Student: The target is major sperm protein from Trichuris: MAKQMPADIKTEPLDKLYFNAPFKEKKNYKIAVTNTGAKPLAWCVKSTNVSRISFDPSAGVLDANETFMFTAVTEVFEPTPENLKQDQITIEWILAPDGEGRKFNREWMQRDVIVRRKHITVFYNP

The starting nanobody is: QVQLVESGGGLVQAGGSLRLSCAASGFTISTYQAHWYRQAPGKEREWVAAIDPDGDFAHYADSVKGRFTISRDNAKNTVYLQMNSLKPEDTAVYYCNVRDAKGEAGGERYWGQGTQVTVSS

This is the structural model for those sequences.
């Protein structure tokens, strides 16, 4: 059977996220994701800076036309020119498998399926 | 058992206001992300608004920004939607939805039965 293309997602923010100084406390930023399609999507999120940026939750299932907000959490760090380079948040998603429920399963992402990706660039304002 | 019940719908003239309530029983909503959806006849269900568990952050569909306000009172186990400047296109059945905001599994989802809002011109 031919692999089906997952529908697009919509995010807020669209493509840029700004973290502002001071970096002396953990900070939370909300990201909204919307399934624009008629079929459920399984999604997960990661960053290029795993020690600094984490997510809560980091994965889930979006039913048709569902919106969900997750949190990007930044850790405390001491800023330097080298560690203020841009980071990237990546949301990955697939069609959620039929008949396997609505609880995210990381094994789903490893199957022979079309994985779509969307990037949000993280900027640090010192 | 576990239940969400919407109330506060009705008939209102364009430009008017309504306040919807969604009362939870059988469980505590304070750890859940709450949502309002709506569905007009012959149309797909449309997301309207969301609020995080603590009530500190809310997000809205473009079609309702500036007119609708989602809020919650965790002590009363209730979610609200204040709808101002109502338009005929806001006519729909409004559904309350909550889902667990934690964990990678996507969490539990609960839905109410809906409350009708009708906006006449």
């Amino acid at each position: 059977m031919a692999k089906q293309m997952p529908a697009d997602i919509k995010t807020e923010p669209l493509d840029k996220l700004y973290f502002n100084a001071p970096f002396k406390e953990k900070k939370n930023y909300k990201i909204a994701v919307t399934n624009t399609g008629a079929k459920p999507l399984a999604w997960c999120v990661k960053s290029t800076n795993v020690s600094r940026i984490s997510f809560d939750p980091s994965a889930g299932v979006l039913d048709a036309n569902e919106t969900f907000m997750f949190t990007a959490v930044t850790e405390v760090f001491e800023p330097t020119p080298e560690n203020l380079k841009q980071d990237q948040i990546t949301i990955e998603w697939i069609l959620a498998p039929d008949g396997e429920g609505r609880k995210f399963n990381r094994e789903w992402m490893q199957r022979d399926v079309i994985v779509r990706r969307k990037h949000i660039t993280v900027f640090y304002n010192p | 058992q576990v239940q969400l019940v919407e109330s506060g719908g009705g008939l209102v003239q364009a430009g008017g206001s309504l306040r919807l309530s969604c009362a939870a029983s059988g469980f505590t909503i304070s750890t859940y992300q709450a949502h309002w959806y709506r569905q007009a006849p012959g149309k797909e269900r449309e997301w309207v608004a969301a609020i995080d568990p603590d009530g500190d952050f809310a997000h809205y569909a473009d079609s309702v920004k500036g007119r609708f306000t989602i809020s919650r009172d965790n002590a009363k186990n209730t979610v609200y939607l204040q709808m101002n400047s109502l338009k005929p296109e806001d006519t729909a059945v409004y559904y309350c939805n909550v889902r667990d905001a934690k964990g990678e599994a996507g969490g539990e989802r609960y839905w109410g039965q809906g409350t009708q809002v009708t906006v006449s011109s």

Tutor: All structures and binding outcomes here are computed predictions, not measurements.

Student: Numbering each chain sequentially, is the binder mutation R99G favourable or unfavourable for binding?

Tutor: Strongly unfavourable, by prediction. In the starting design, our template, R99 of the CDR3 loop forms a salt bridge with target E66, lies against E66 and F68, and hydrogen-bonds to the V61 backbone. Glycine has no side chain to do any of this, which probably explains why the mutant has no reliable docking position.

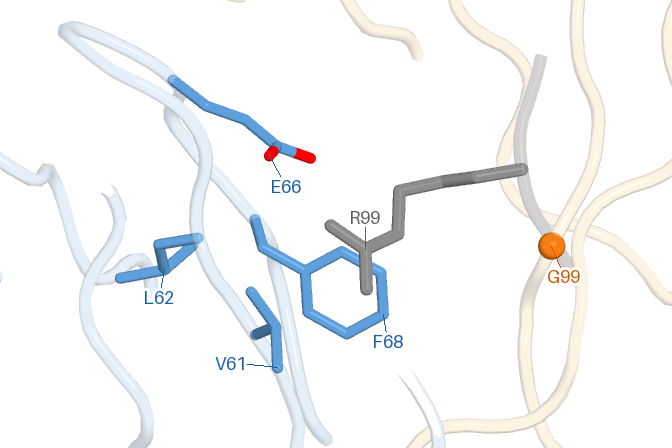
R99G beside target V61, L62, E66 and F68, with the old side chain gray, the new residue orange and the target's residues blue. Only one of the repeated predictions is pictured each time, with dashes for its possible hydrogen bonds; the discussion ignores those that don't recur across predictions.

Student: Is binding better after A34M/D52N, or not?

Tutor: Better, the prediction says, and this mutant becomes the template. In CDR2, D52 has a salt bridge to target K30, whereas N52 rests against target M69. Position 34 in CDR1 makes no lasting contact either way. Binder Y37 moves from target E66 and T67 toward D63, gaining a hydrogen bond there, while binder H35 meets target E66 and binder H59 leaves target E12. The interface may settle into a better fit, but neither mutation can be credited alone.

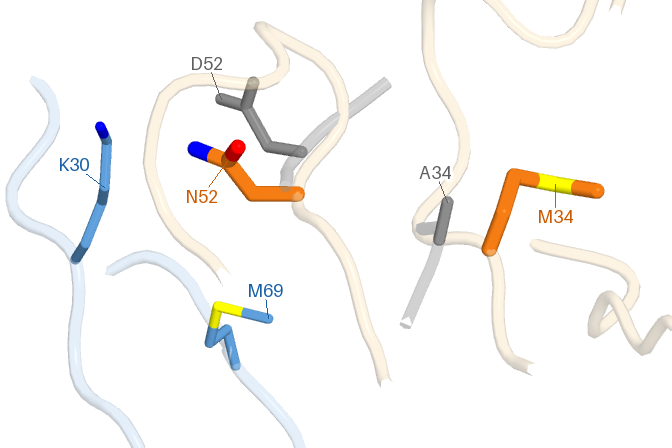
D52N and A34M, shown with target K30 and M69.

Student: Is binding gained or reduced with N52L/E104Y?

Tutor: Predicted binding is greatly reduced. Leucine still touches target M69. In CDR3, E104 only grazes target S58 and A59, and tyrosine finds no stable partner. Binder F57 also loses target A32, and binder R109 loses target R102. Both new side chains are more hydrophobic, but the contacts don't reveal which does the harm.

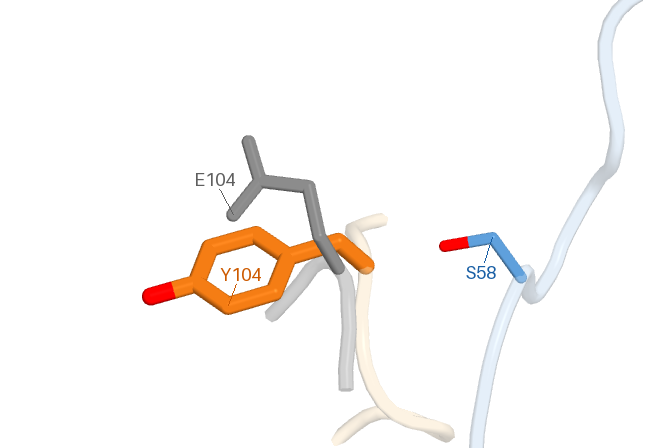
E104Y, shown with target S58.

Student: Relative to the template, is the E104K mutant a tighter or a looser binder?

Tutor: Looser, as modelled. Lysine gives up the faint contact with target S58 and A59, and binder H35, F57 and H59 each lose some packing. Reversing the charge may be unwelcome in a loop that lies near target R102 and K103, though no direct contact shows this.

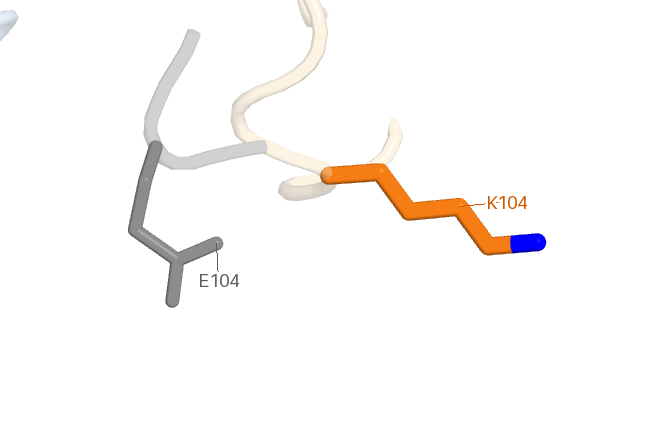
E104K, with the old binder laid onto the new pose and no target residue near enough to draw.

Student: What does F57S/E104K do to affinity for the target?

Tutor: It leaves predicted affinity about the same, so the template stays. In CDR2, F57 spreads over target E12, K30, A32 and M69, while serine keeps only M69. Binder D54 gains a salt bridge to target K30, binder H35 and Y37 lose contacts with target E66, and K104 again has no partner. Since E104K alone is harmful, F57S seems to offset it.

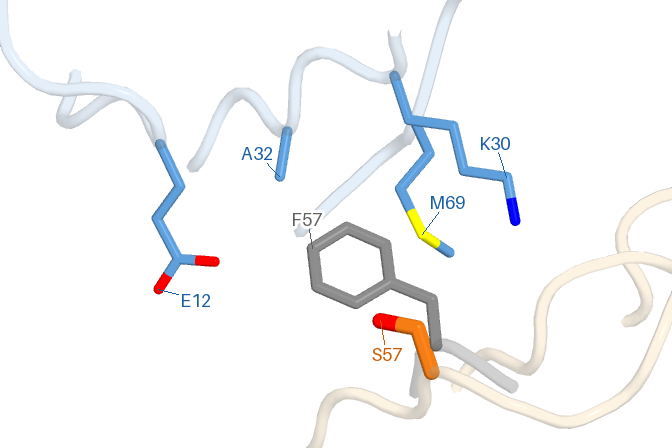
F57S, shown with target E12, K30, A32 and M69.

Student: Could G106N weaken the interaction with the target?

Tutor: Yes, it is predicted to weaken it. G106 in CDR3 just brushes target A59. Asparagine reaches target G60 and K103 and hydrogen-bonds to the V61 backbone, while binder F57 loses target E12. Added contacts need not help: perhaps the loop depends on a backbone shape that glycine adopts more easily.

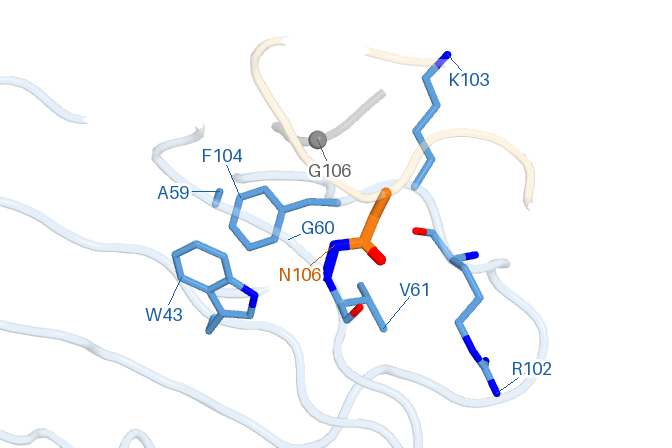
G106N among target W43, A59, G60, V61, R102, K103 and F104.

Student: Would you call A105V favourable or unfavourable?

Tutor: Unfavourable, according to the prediction. Both side chains at this CDR3 position sit against target F104. Binder G106 gains a backbone hydrogen bond with target A59, but binder F57 comes away from target E12 and A32. The branched valine may nudge the binder out of its preferred fit.

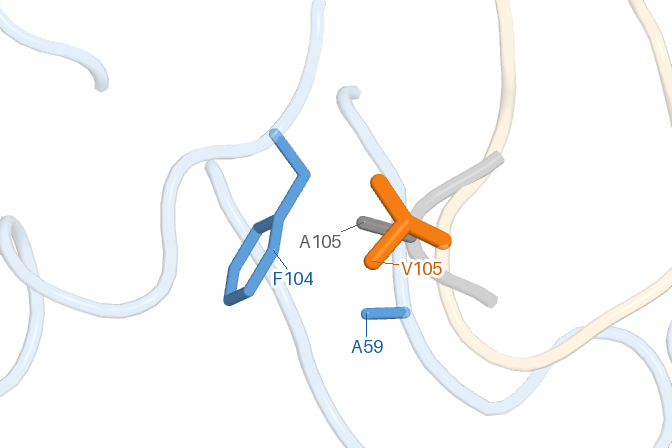
A105V, shown with target A59 and F104.

Student: Does Q33N make binding better, or not?

Tutor: No, computed binding is far worse. Q33 in CDR1 lies against target F68 and M69 and hydrogen-bonds to the M69 backbone. Asparagine, one carbon shorter, retains that bond and the F68 contact but stops packing against M69. A new hydrogen bond from binder R99 to the target V61 backbone doesn't compensate. Glutamine's reach appears to matter as well as its amide.

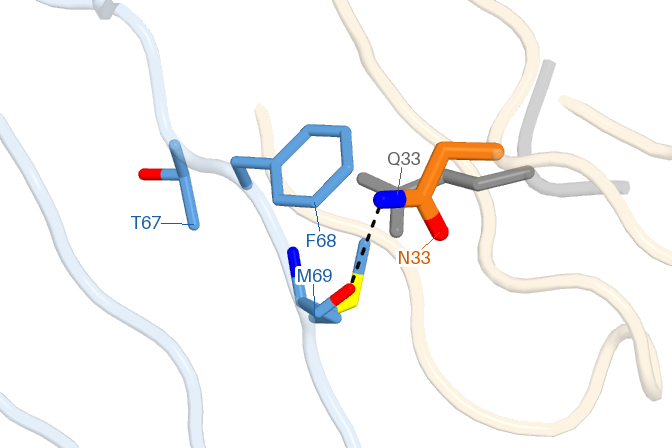
Q33N beside target T67, F68 and M69.

Student: With R109Q, is binding gained or reduced?

Tutor: Sharply reduced, in the prediction. R109 in CDR3 makes a salt bridge with target D63, hydrogen-bonds to the V61 backbone, and leans on target R102 despite their like charges. With the shorter, neutral glutamine, the binder cannot be placed with confidence. That suggests arginine's charge and length outweigh any repulsion.

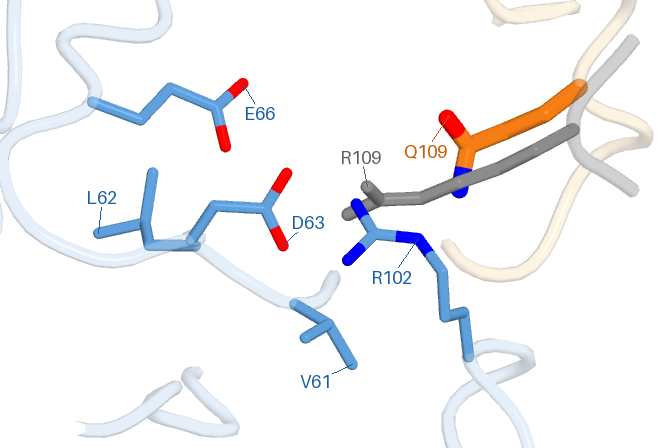
R109Q, shown with target V61, L62, D63, E66 and R102.

Student: Does the R99W mutant bind more tightly or more loosely than the template?

Tutor: Much more loosely, as modelled. The template's R99 pairs with target E66 and rests on F68. Tryptophan could in principle suit an aromatic neighbour, but it cannot form the salt bridge, and no convincing complex emerges. Bulk apparently cannot replace a positive charge on a flexible chain.

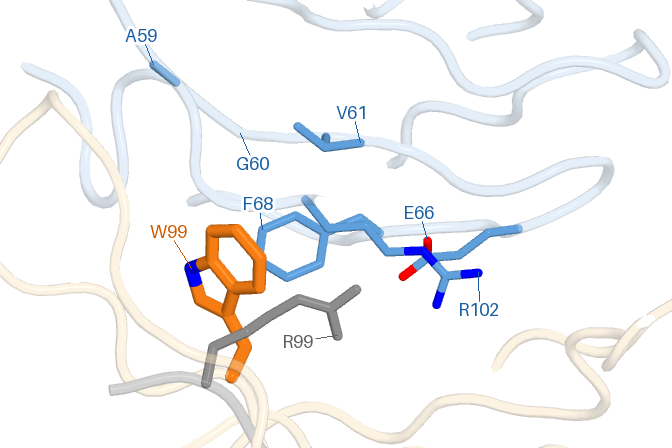
R99W among target A59, G60, V61, E66, F68 and R102.

Student: What happens to affinity with G107L/R109S?

Tutor: Predicted affinity falls steeply. In CDR3, G107 skims target K103, and leucine finds no lasting contact. Serine loses the arginine's links to target V61, D63 and R102. The binder shifts, bringing its R99 near the like charge of target R102, and its H35 replaces Y37 in hydrogen-bonding to target E66. Given R109Q, losing the arginine is a plausible cause, though G107L may contribute.

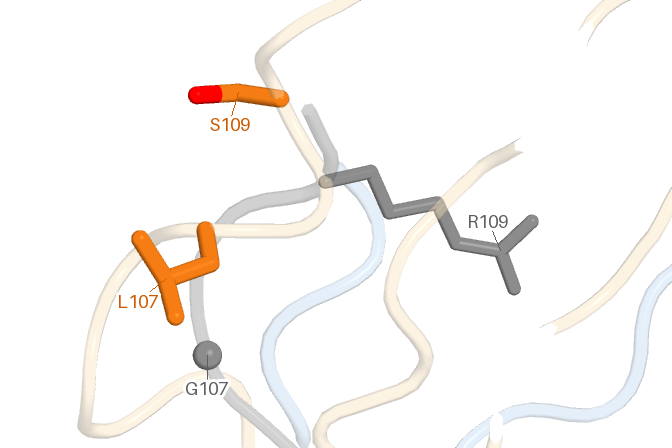
R109S and G107L, with the old binder laid onto the new pose and no target residue near enough to draw.

Student: Might Q33W/F57M weaken the interaction?

Tutor: Yes, it is expected to weaken it severely. In the template, Q33 holds target F68 and M69, and F57 covers target E12, K30, A32 and M69. The mutant has no trustworthy bound arrangement to compare with that. Tryptophan may be too large for glutamine's place, but the two mutations cannot be separated here.

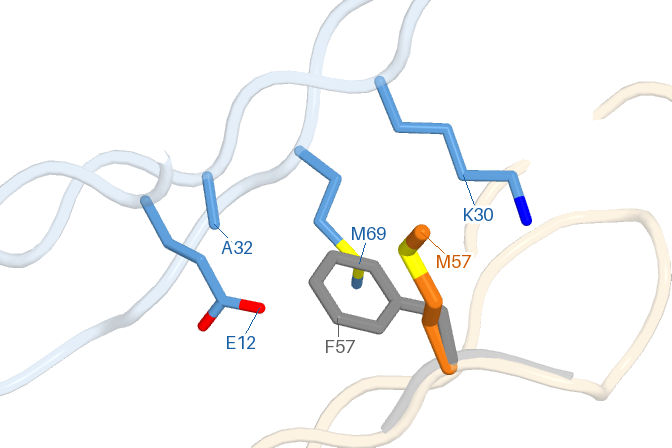
F57M, with the mutant laid onto the earlier design's pose, beside target E12, K30, A32 and M69.

Student: Is A105Y favourable or unfavourable for binding?

Tutor: Very unfavourable, by prediction. Tyrosine keeps alanine's contact with target F104 and adds target R106, but binder H35 loses target E66, and binder F57 loses target E12 and A32. With valine worse and tyrosine far worse, this position seems to suit a small side chain.

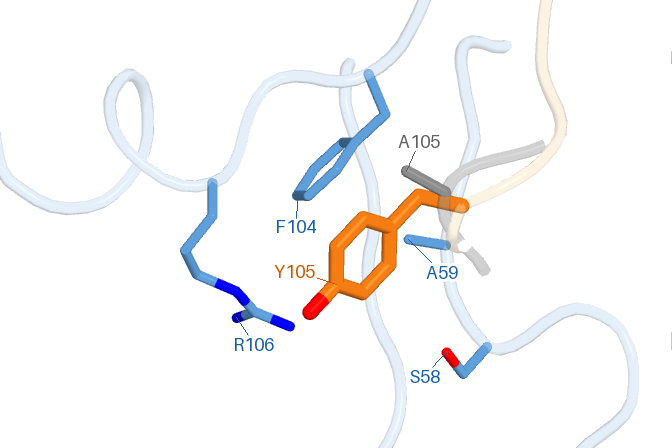
A105Y, shown with target S58, A59, F104 and R106.

Student: Is binding any better after R99N?

Tutor: No, it is predicted to be far worse. Asparagine is polar but short and uncharged, so it cannot reproduce the salt bridge to target E66 and may not reach F68. Like glycine and tryptophan, it leaves the binder's placement uncertain, pointing to R99 as an anchor.

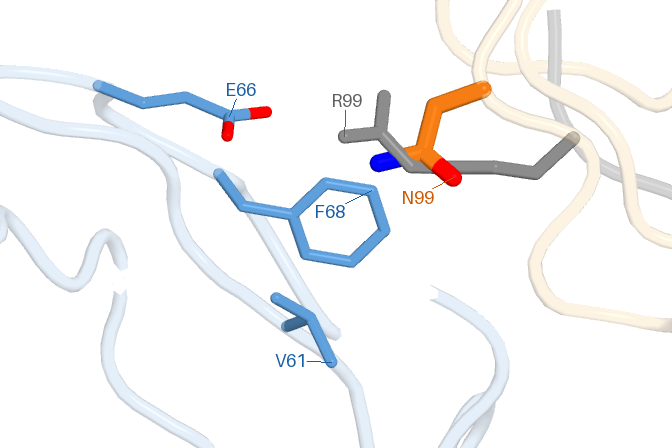
R99N beside target V61, E66 and F68.

Student: Is binding gained or reduced with F57S alone?

Tutor: Gained, in the prediction, and this mutant becomes the template. The ring's packing against target E12, K30, A32 and M69 gives way to a light touch on K30 and M69, and binder H35 loses target E66. The contacts don't explain the gain, though a small polar residue may sit more comfortably near charged E12 and K30. It also cautions against blaming earlier setbacks on lost F57 contacts.

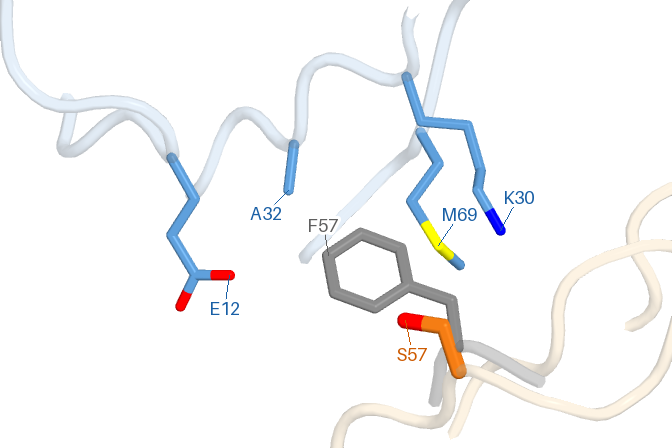
F57S beside target E12, K30, A32 and M69.

Student: Against that template, is the Q33H mutant tighter or looser?

Tutor: Far looser, as computed. Histidine still touches target F68 but loses both the packing and the backbone hydrogen bond with M69. Binder S57 now rests on target M69, without making up the difference. A rigid ring probably cannot match glutamine's reach and hydrogen-bond geometry.

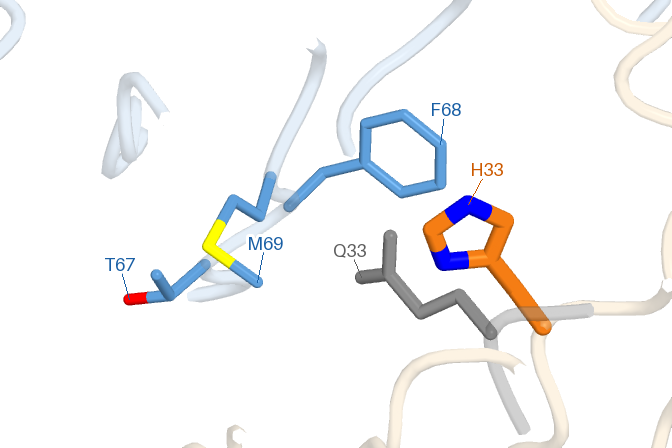
Q33H, shown with target T67, F68 and M69.

Student: Which design is best overall?

Tutor: The one carrying A34M/D52N/F57S. It is predicted to bind far better than the start, with a confidently modelled interface. Its sequence is: QVQLVESGGGLVQAGGSLRLSCAASGFTISTYQMHWYRQAPGKEREWVAAINPDGDSAHYADSVKGRFTISRDNAKNTVYLQMNSLKPEDTAVYYCNVRDAKGEAGGERYWGQGTQVTVSS

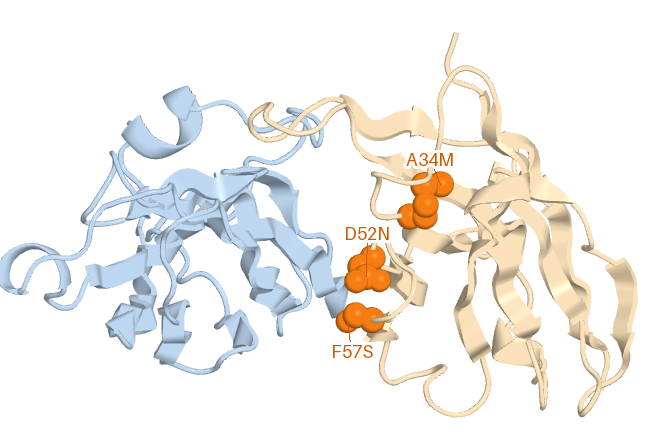
The whole final complex, with the target pale blue, the binder pale orange and the side chains that differ from the start as orange spheres.

Student: So what does this target want from a binder?

Tutor: The predictions favour two CDR3 arginines facing its acidic residues: R99 against target E66 and F68, and R109 against target D63 and the V61 backbone. They also favour glutamine at binder position 33, long enough to lie along target F68 and M69 while bonding to the backbone.

Around these, the final model has framework Y37 hydrogen-bonding to target D63 and E66, and framework W47 covering target N65 through T67. Binder H35 and H59 add packing, and binder D56 and E108 form salt bridges with target K30 and K103, respectively. These supporting positions are untested by mutation.

In CDR2, the predictions prefer a small polar serine at 57, and asparagine at 52 when accompanied by M34 in CDR1. They argue against replacing either arginine or Q33, putting lysine at binder position 104, or enlarging binder A105 or G106, even when the larger side chain adds contacts.